The binder covers a patch of the DUF5625 domain-containing protein from Pseudomonas that takes in a strand, a neighbouring helix and the end of the chain. This surface mixes aromatic side chains with charged ones. The binder is a 67-residue minibinder. All structures and binding effects described here are model predictions, and none is an experimental finding.

Target sequence: MKGFPFTLCVLCITPCGGAVKAADAAPLSLKTSGAVAGLSVRIAQGDSYSVRIDYYYPPADLAARKTLWEGAGGVQDNGAPFNVNLRIYDVDDAVVIQDRRISHPTLSSWGDGVLHAELSEVHLPRGRYQITVERRGSAGAIADYRAGVSLVKSW

Starting binder sequence: MKPIFASNSDETVRAKQLGDRVTVYADGKEYVLFVDPSFIVLRIDAAEKRVLFINEKTDEFIVQSYR

Predicted complex (target, then binder):
Amino acid sequence: MKGFPFTLCVLCITPCGGAVKAADAAPLSLKTSGAVAGLSVRIAQGDSYSVRIDYYYPPADLAARKTLWEGAGGVQDNGAPFNVNLRIYDVDDAVVIQDRRISHPTLSSWGDGVLHAELSEVHLPRGRYQITVERRGSAGAIADYRAGVSLVKSW
Amino acid sequence: MKPIFASNSDETVRAKQLGDRVTVYADGKEYVLFVDPSFIVLRIDAAEKRVLFINEKTDEFIVQSYR
């Protein structure tokens, strides 16, 4: 059985006001048009959350970072060469709460060894959700890089 | 021009850069740093309370501390 099923994540209430990160990002292949990443999350505290693509590079490899930054849409802010379909399903209420296409997602932030492209900022009440991101199109020069989809509290 | 956003690995420290002004959010506080606008935030060392900046044209680095 060869699926990439949903990764279960639990977001807990943050006692000290720091950022809360979902569990490990769900993998998203950049090699295949039509690749899907699925993330199952349990929201313990209602808040605004950011759904984002994460592009990974070795932190010490600045040439890889530059290639990834340019190919993922940093150059002239043109966006990545592909589109994504984002779906957010409320499991508890059995309703789709977001279903949208994001064309040429652009970089929004980064961390150590990772560049982020925010797809959507969404308010999620306490509950269980399934988040699906389908990527369509060529990834060009960045096709061999690792990528994922994650959910974090918004700023 | 859009701000640049960066964070450390566990998202407990975040930085927002707009040109030469960098605001670091840590421990419920805001710290303001200033840097030549040719430098951008590359990464944050929360343990040492330092921000590493890079000039992407020259590959030159600078480090600044926040309290």

At the start, the binder's first strand pairs with the target strand at Trp110 through the backbones of binder Phe5 and Ser7. Binder Phe5, Arg14 and Tyr25 gather around target Trp155, while binder Leu42, Ile54 and Phe61 meet the helix. Each design changes the binder and is compared with the template, meaning the best design so far.

## Design 1

With p.Ala6Lys in the first strand and p.Thr12Phe in a loop, the modelled interface deteriorates sharply. In the template, Ala6 rests against target Trp110 and Thr12 makes no lasting contact. The variant cannot be placed with confidence. A charge beside the tryptophan or an exposed phenylalanine could be costly, but their effects cannot be separated.

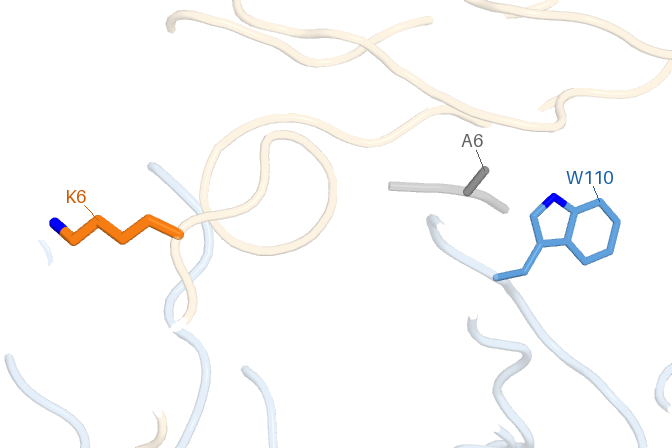
The p.Ala6Lys change beside target Trp110, laid onto the template's pose, with the old side chain gray, the new one orange and target residues blue. Only one of the repeated predictions is pictured each time, with dashes for its possible hydrogen bonds; the text follows the consensus of the predictions, so the two can differ.

## Design 2

The changes p.Arg14Ser and p.Arg43His are predicted to weaken binding greatly. Arg14, in the second strand, lies on target Trp155 and hydrogen-bonds to the backbone of Lys153. Arg43, in the fifth, forms a salt bridge with target Asp112. No reliable pose remains, perhaps because serine lacks the reach and histidine is usually uncharged.

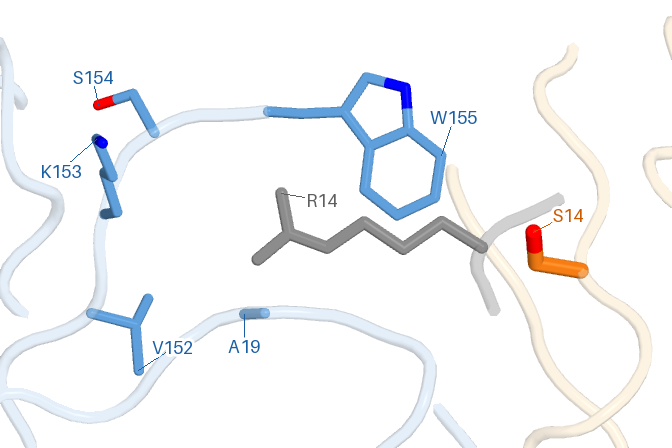
The p.Arg14Ser change with target Lys153, Ser154 and Trp155.

## Design 3

A binder carrying p.Ala6Leu and p.Ser9Gln is far less likely to bind, by the model. Leucine enlarges the side chain facing target Trp110, and glutamine lengthens a loop residue that only grazes target Lys21. The binder's position becomes uncertain, and the contacts do not show which change is responsible.

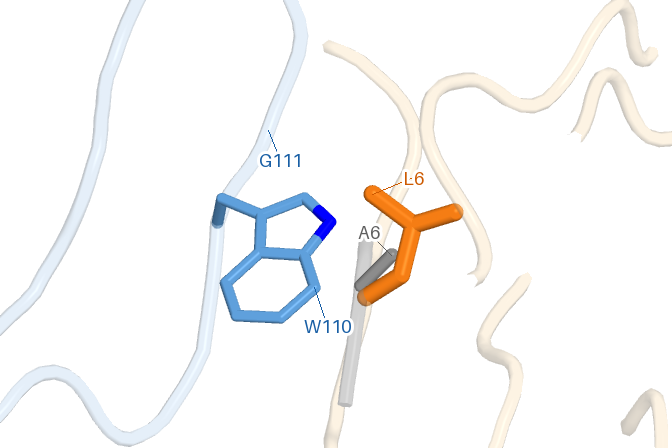
The p.Ala6Leu change with target Trp110 and Gly111.

## Design 4

Combining p.Lys16Arg with p.Glu56Thr is expected to hurt considerably. Lys16, in the second strand, just brushes target Trp155, and arginine keeps its charge. Threonine in the loop at 56, however, cannot reproduce the salt bridge to target Arg65. That loss may explain why no dependable pose is found, although neither change is tested alone.

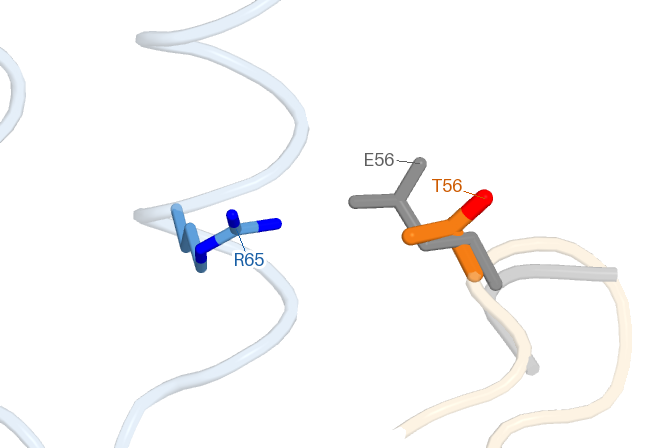
The p.Glu56Thr change beside target Arg65, laid onto the template's pose.

## Design 5

The pair p.Ser7Tyr and p.Ala15Glu makes the modelled interface deteriorate severely. Ser7 is part of the backbone pairing with target Trp110, and Ala15, in the second strand, sits at the fringe of target Trp155. The model cannot settle on a placement. Added bulk by the paired strands or a new negative charge may be to blame.

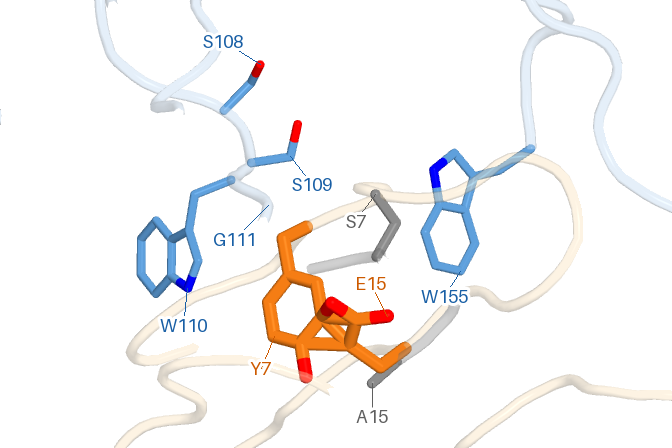
The p.Ser7Tyr and p.Ala15Glu changes near target Trp110 and Trp155, laid onto the template's pose.

## Design 6

On its own, p.Glu11Arg is predicted to weaken binding. The template's loop glutamate lies against target Lys21 and forms a salt bridge with target Arg52. Reversing its charge brings positive groups together, a plausible reason that the pose becomes unreliable.

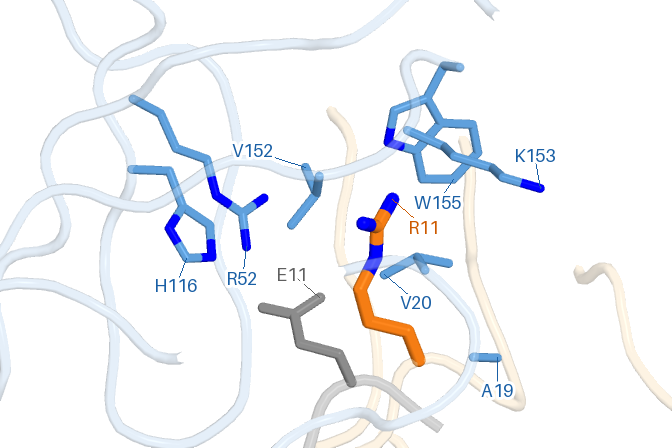
The p.Glu11Arg change with target Arg52, His116 and Lys153.

## Design 7

With p.Glu11Gly and p.Phe61Tyr, the binder is less likely to bind, by the model. Glycine removes the acid facing target Arg52 and may loosen the loop. Tyrosine adds a hydroxyl to the seventh-strand ring that touches target Leu62. No trustworthy pose emerges, and either change could contribute.

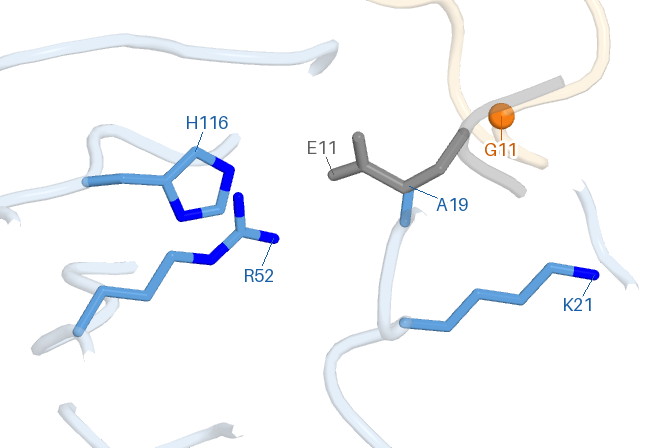
The p.Glu11Gly change with target Lys21 and Arg52.

## Design 8

The seventh-strand changes p.Phe61Leu and p.Ile62Leu leave predicted binding about the same. Leu61 loses the ring's contact with target Leu62, and binder position 62 stays off the interface. Elsewhere, binder Lys2 comes to rest on target Val75. The Phe61 contact therefore seems dispensable here. The starting binder remains the template.

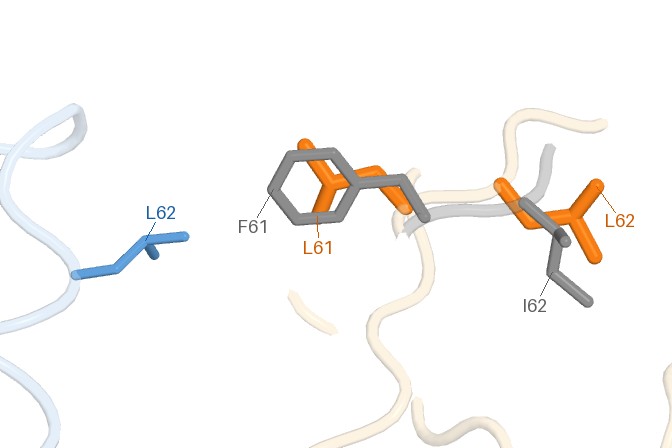
The p.Phe61Leu and p.Ile62Leu changes with target Leu62.

## Design 9

Together, p.Ser7Asp and p.Arg14Gly are expected to hurt badly. Aspartate puts a charge beside the backbone pairing with target Trp110, and glycine removes the side chain that reaches target Lys153 and Trp155. Both residues also tend to be poor strand formers, which may help explain why the model cannot dock this binder convincingly.

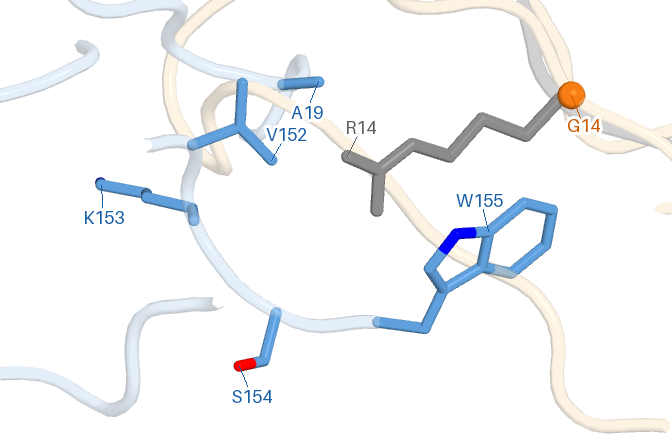
The p.Arg14Gly change near target Lys153 and Trp155, laid onto the template's pose.

## Design 10

The modelled interface deteriorates with p.Arg14Ile alone. Isoleucine still touches target Trp155 but cannot make the side-chain hydrogen bond to Lys153. Binder Ser7 and Glu11 now touch Trp155, while Tyr25 leaves it and Phe5 loses target Ser109. This suggests that arginine's length and polar tip organize this corner better than a short, branched hydrophobe does.

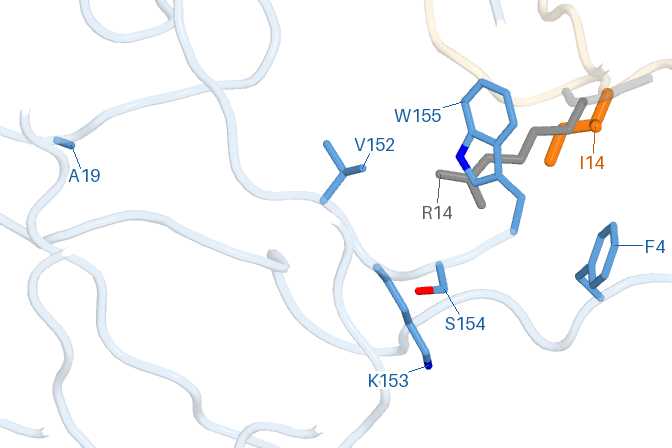
The p.Arg14Ile change with target Val152, Lys153 and Trp155.

## Design 11

Introducing p.Ile4Thr and p.Ile40Asn is predicted to strengthen binding. Both isoleucines, in the first and fifth strands, lie on target Trp110. Their replacements keep that contact, with Thr4 also reaching target Val75 and Asn40 reaching target Trp69. Binder Phe5 gains a backbone hydrogen bond with target Ser108, Ser9 meets target Asp112, and Glu56 meets Trp69.

The Glu11 salt bridge, the Arg14 hydrogen bond and the packing of Arg43 on Asp112 are lost, so these are not all essential. The more polar pair may let the binder seat better around Trp110, though neither change can take the credit alone. This design becomes the template.

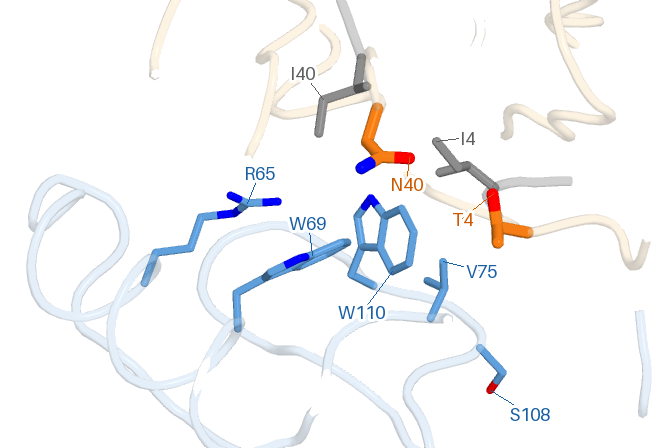
The p.Ile4Thr and p.Ile40Asn changes with target Trp69, Val75 and Trp110.

## Design 12

Adding p.Leu42Lys and p.Glu56Asp has no clear effect on predicted binding. In the fifth strand, Lys42 keeps target Leu62, gives up Arg65, and gains a salt bridge with Asp112 and a hydrogen bond to the Pro59 backbone. The shorter Asp56 keeps its salt bridge to target Arg65 but loses Lys66 and Trp69.

The pose shifts, restoring the bridge from binder Glu11 to target Arg52 while undoing the recent contacts of binder Thr4, Phe5 and Ser9. Gains and losses appear to cancel, and the template stays.

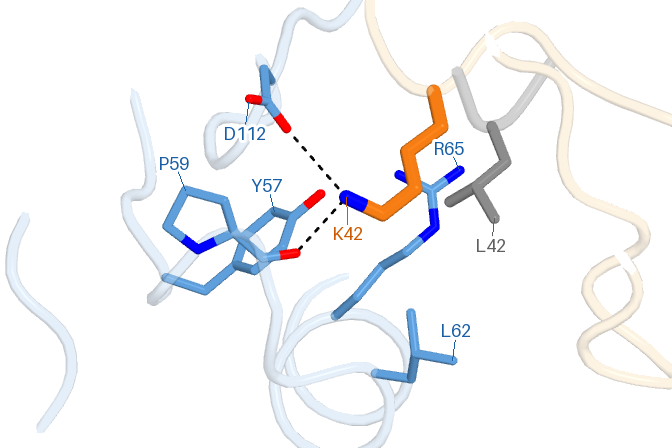
The p.Leu42Lys change with target Pro59, Leu62, Arg65 and Asp112.

## Design 13

The single change p.Ala6Trp improves the modelled interface. Where alanine touches only target Trp110, tryptophan covers Gly111 as well, although binder Ser9 loses target Asp112. Glycine leaves its backbone exposed, which probably suits a broad, flat ring. Lack of room is thus an unlikely explanation for designs 1 and 3, which each carry a second change. Trp6 joins the template.

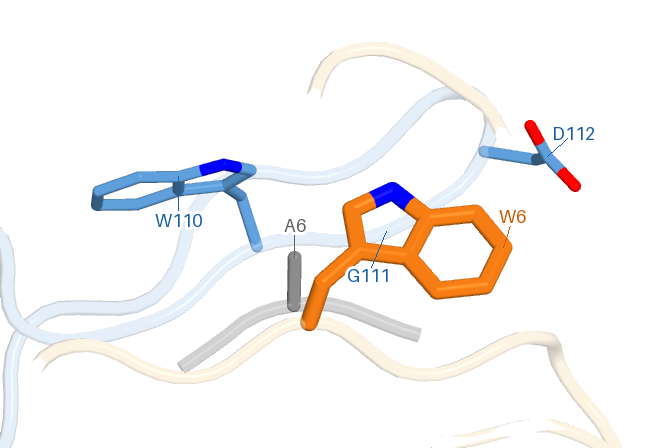
The p.Ala6Trp change with target Trp110, Gly111 and Asp112.

## Design 14

With p.Val41Ile, the binder is about as likely to bind as the template, by the model. This fifth-strand residue hydrogen-bonds to target Trp110 through its backbone, and isoleucine does the same. The extra carbon finds no new contact, and the template keeps valine.

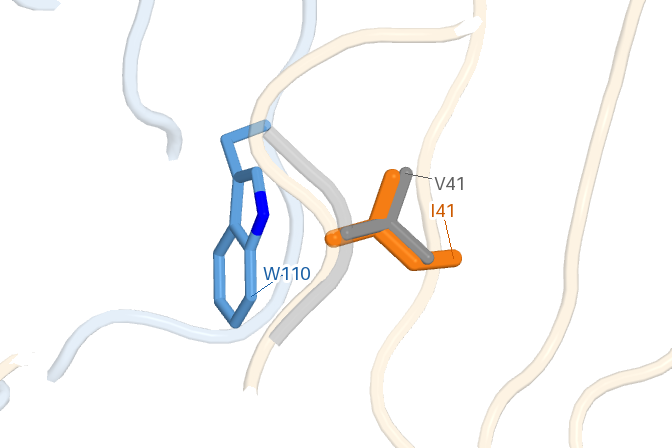
The p.Val41Ile change with target Trp110.

## Design 15

The combination of p.Trp6Ala and p.Arg43Ser is expected to hurt. Alanine keeps target Trp110 but uncovers Gly111, reversing the previous gain. Serine loses both the salt bridge to target Asp112 and the hydrogen bond that Arg43 makes to the target Pro59 backbone in this template. Binder Ser9 returns to Asp112, apparently without compensating. The cost of serine alone is unknown.

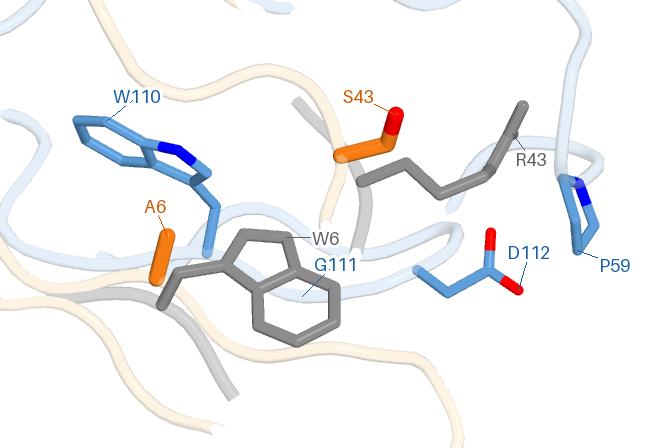
The p.Trp6Ala and p.Arg43Ser changes with target Pro59, Trp110, Gly111 and Asp112.

## Design 16

The modelled interface deteriorates under p.Phe5Met and p.Val41Pro. Met5 preserves the pairing with target Trp110 and the contact with Trp155, and Pro41 retains its backbone hydrogen bond. The visible loss is next door, where binder Asn40 leaves target Trp69. Proline may distort the fifth strand, but an effect of methionine cannot be excluded.

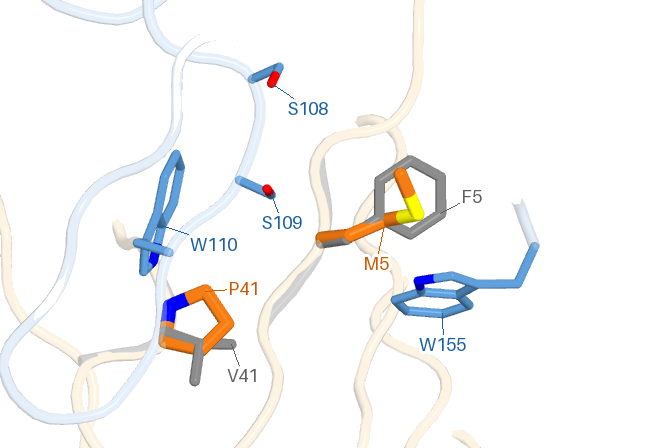
The p.Phe5Met and p.Val41Pro changes with target Trp110 and Trp155.

## Design 17

With p.Phe5Arg and p.Arg43Lys, the binder is more likely to bind, by the model. Arg5 keeps target Trp110 and Trp155 and restores the backbone bond to Ser108, which the template lacks. Lys43 holds the salt bridge to target Asp112 but drops the bond to Pro59. Binder Lys2 gains a salt bridge with target Glu118, and Lys16 hydrogen-bonds to the Trp155 backbone.

Arginine's long side chain can lie along a tryptophan, and its charge may suit a site near Glu118, though the two changes are not separated. Both are carried forward.

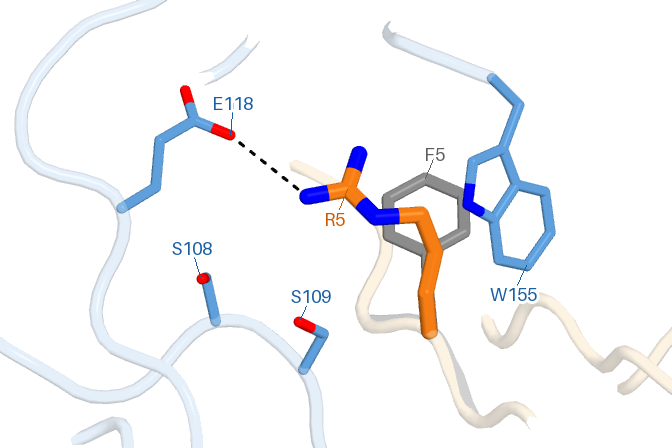
The p.Phe5Arg change with target Ser108, Glu118 and Trp155.

## The final binder

Design 17 is the best overall, carrying p.Ile4Thr, p.Phe5Arg, p.Ala6Trp, p.Ile40Asn and p.Arg43Lys. Its modelled interface is confident and greatly improved over the start.

Final binder sequence: MKPTRWSNSDETVRAKQLGDRVTVYADGKEYVLFVDPSFNVLKIDAAEKRVLFINEKTDEFIVQSYR

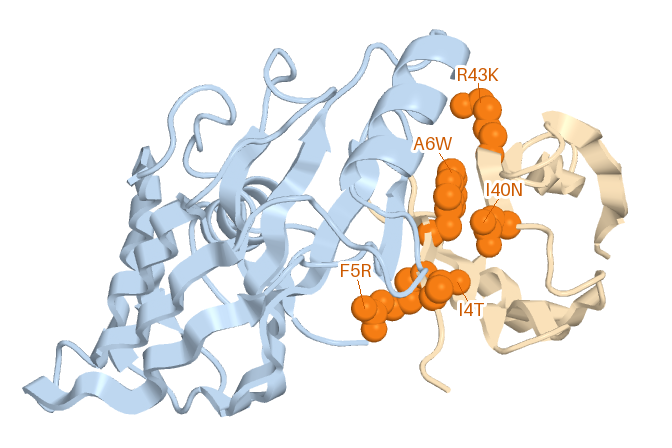
The whole final complex, with the target pale blue, the binder pale orange and side chains that differ from the start as orange spheres.

## What the target wants

The predictions favor a binder built around target Trp110, with backbone hydrogen bonds from positions 5, 7 and 41 and strand pairing extended to target Ser108. Tryptophan at binder position 6 is the one gain traced to a single change. Smaller polar residues at 4 and 40 are favored as a pair, and valine or isoleucine serves at 41.

Around target Trp155, the models favor long or aromatic side chains: binder Arg5, Arg14, Lys16 and Tyr25. Charges are complementary, with binder Lys2 and Lys43 facing target Glu118 and Asp112, and binder Glu56 and Asp59 facing target Arg65 and Lys66. Binder Leu42 and Phe61 cover target Leu62, but seem more replaceable.

The predictions argue against isoleucine at 14 and a positive charge at 11. On the weaker evidence of paired changes, they also disfavor very small residues at 14, tyrosine or aspartate at 7, proline at 41, and removing the charge at 43 or 56.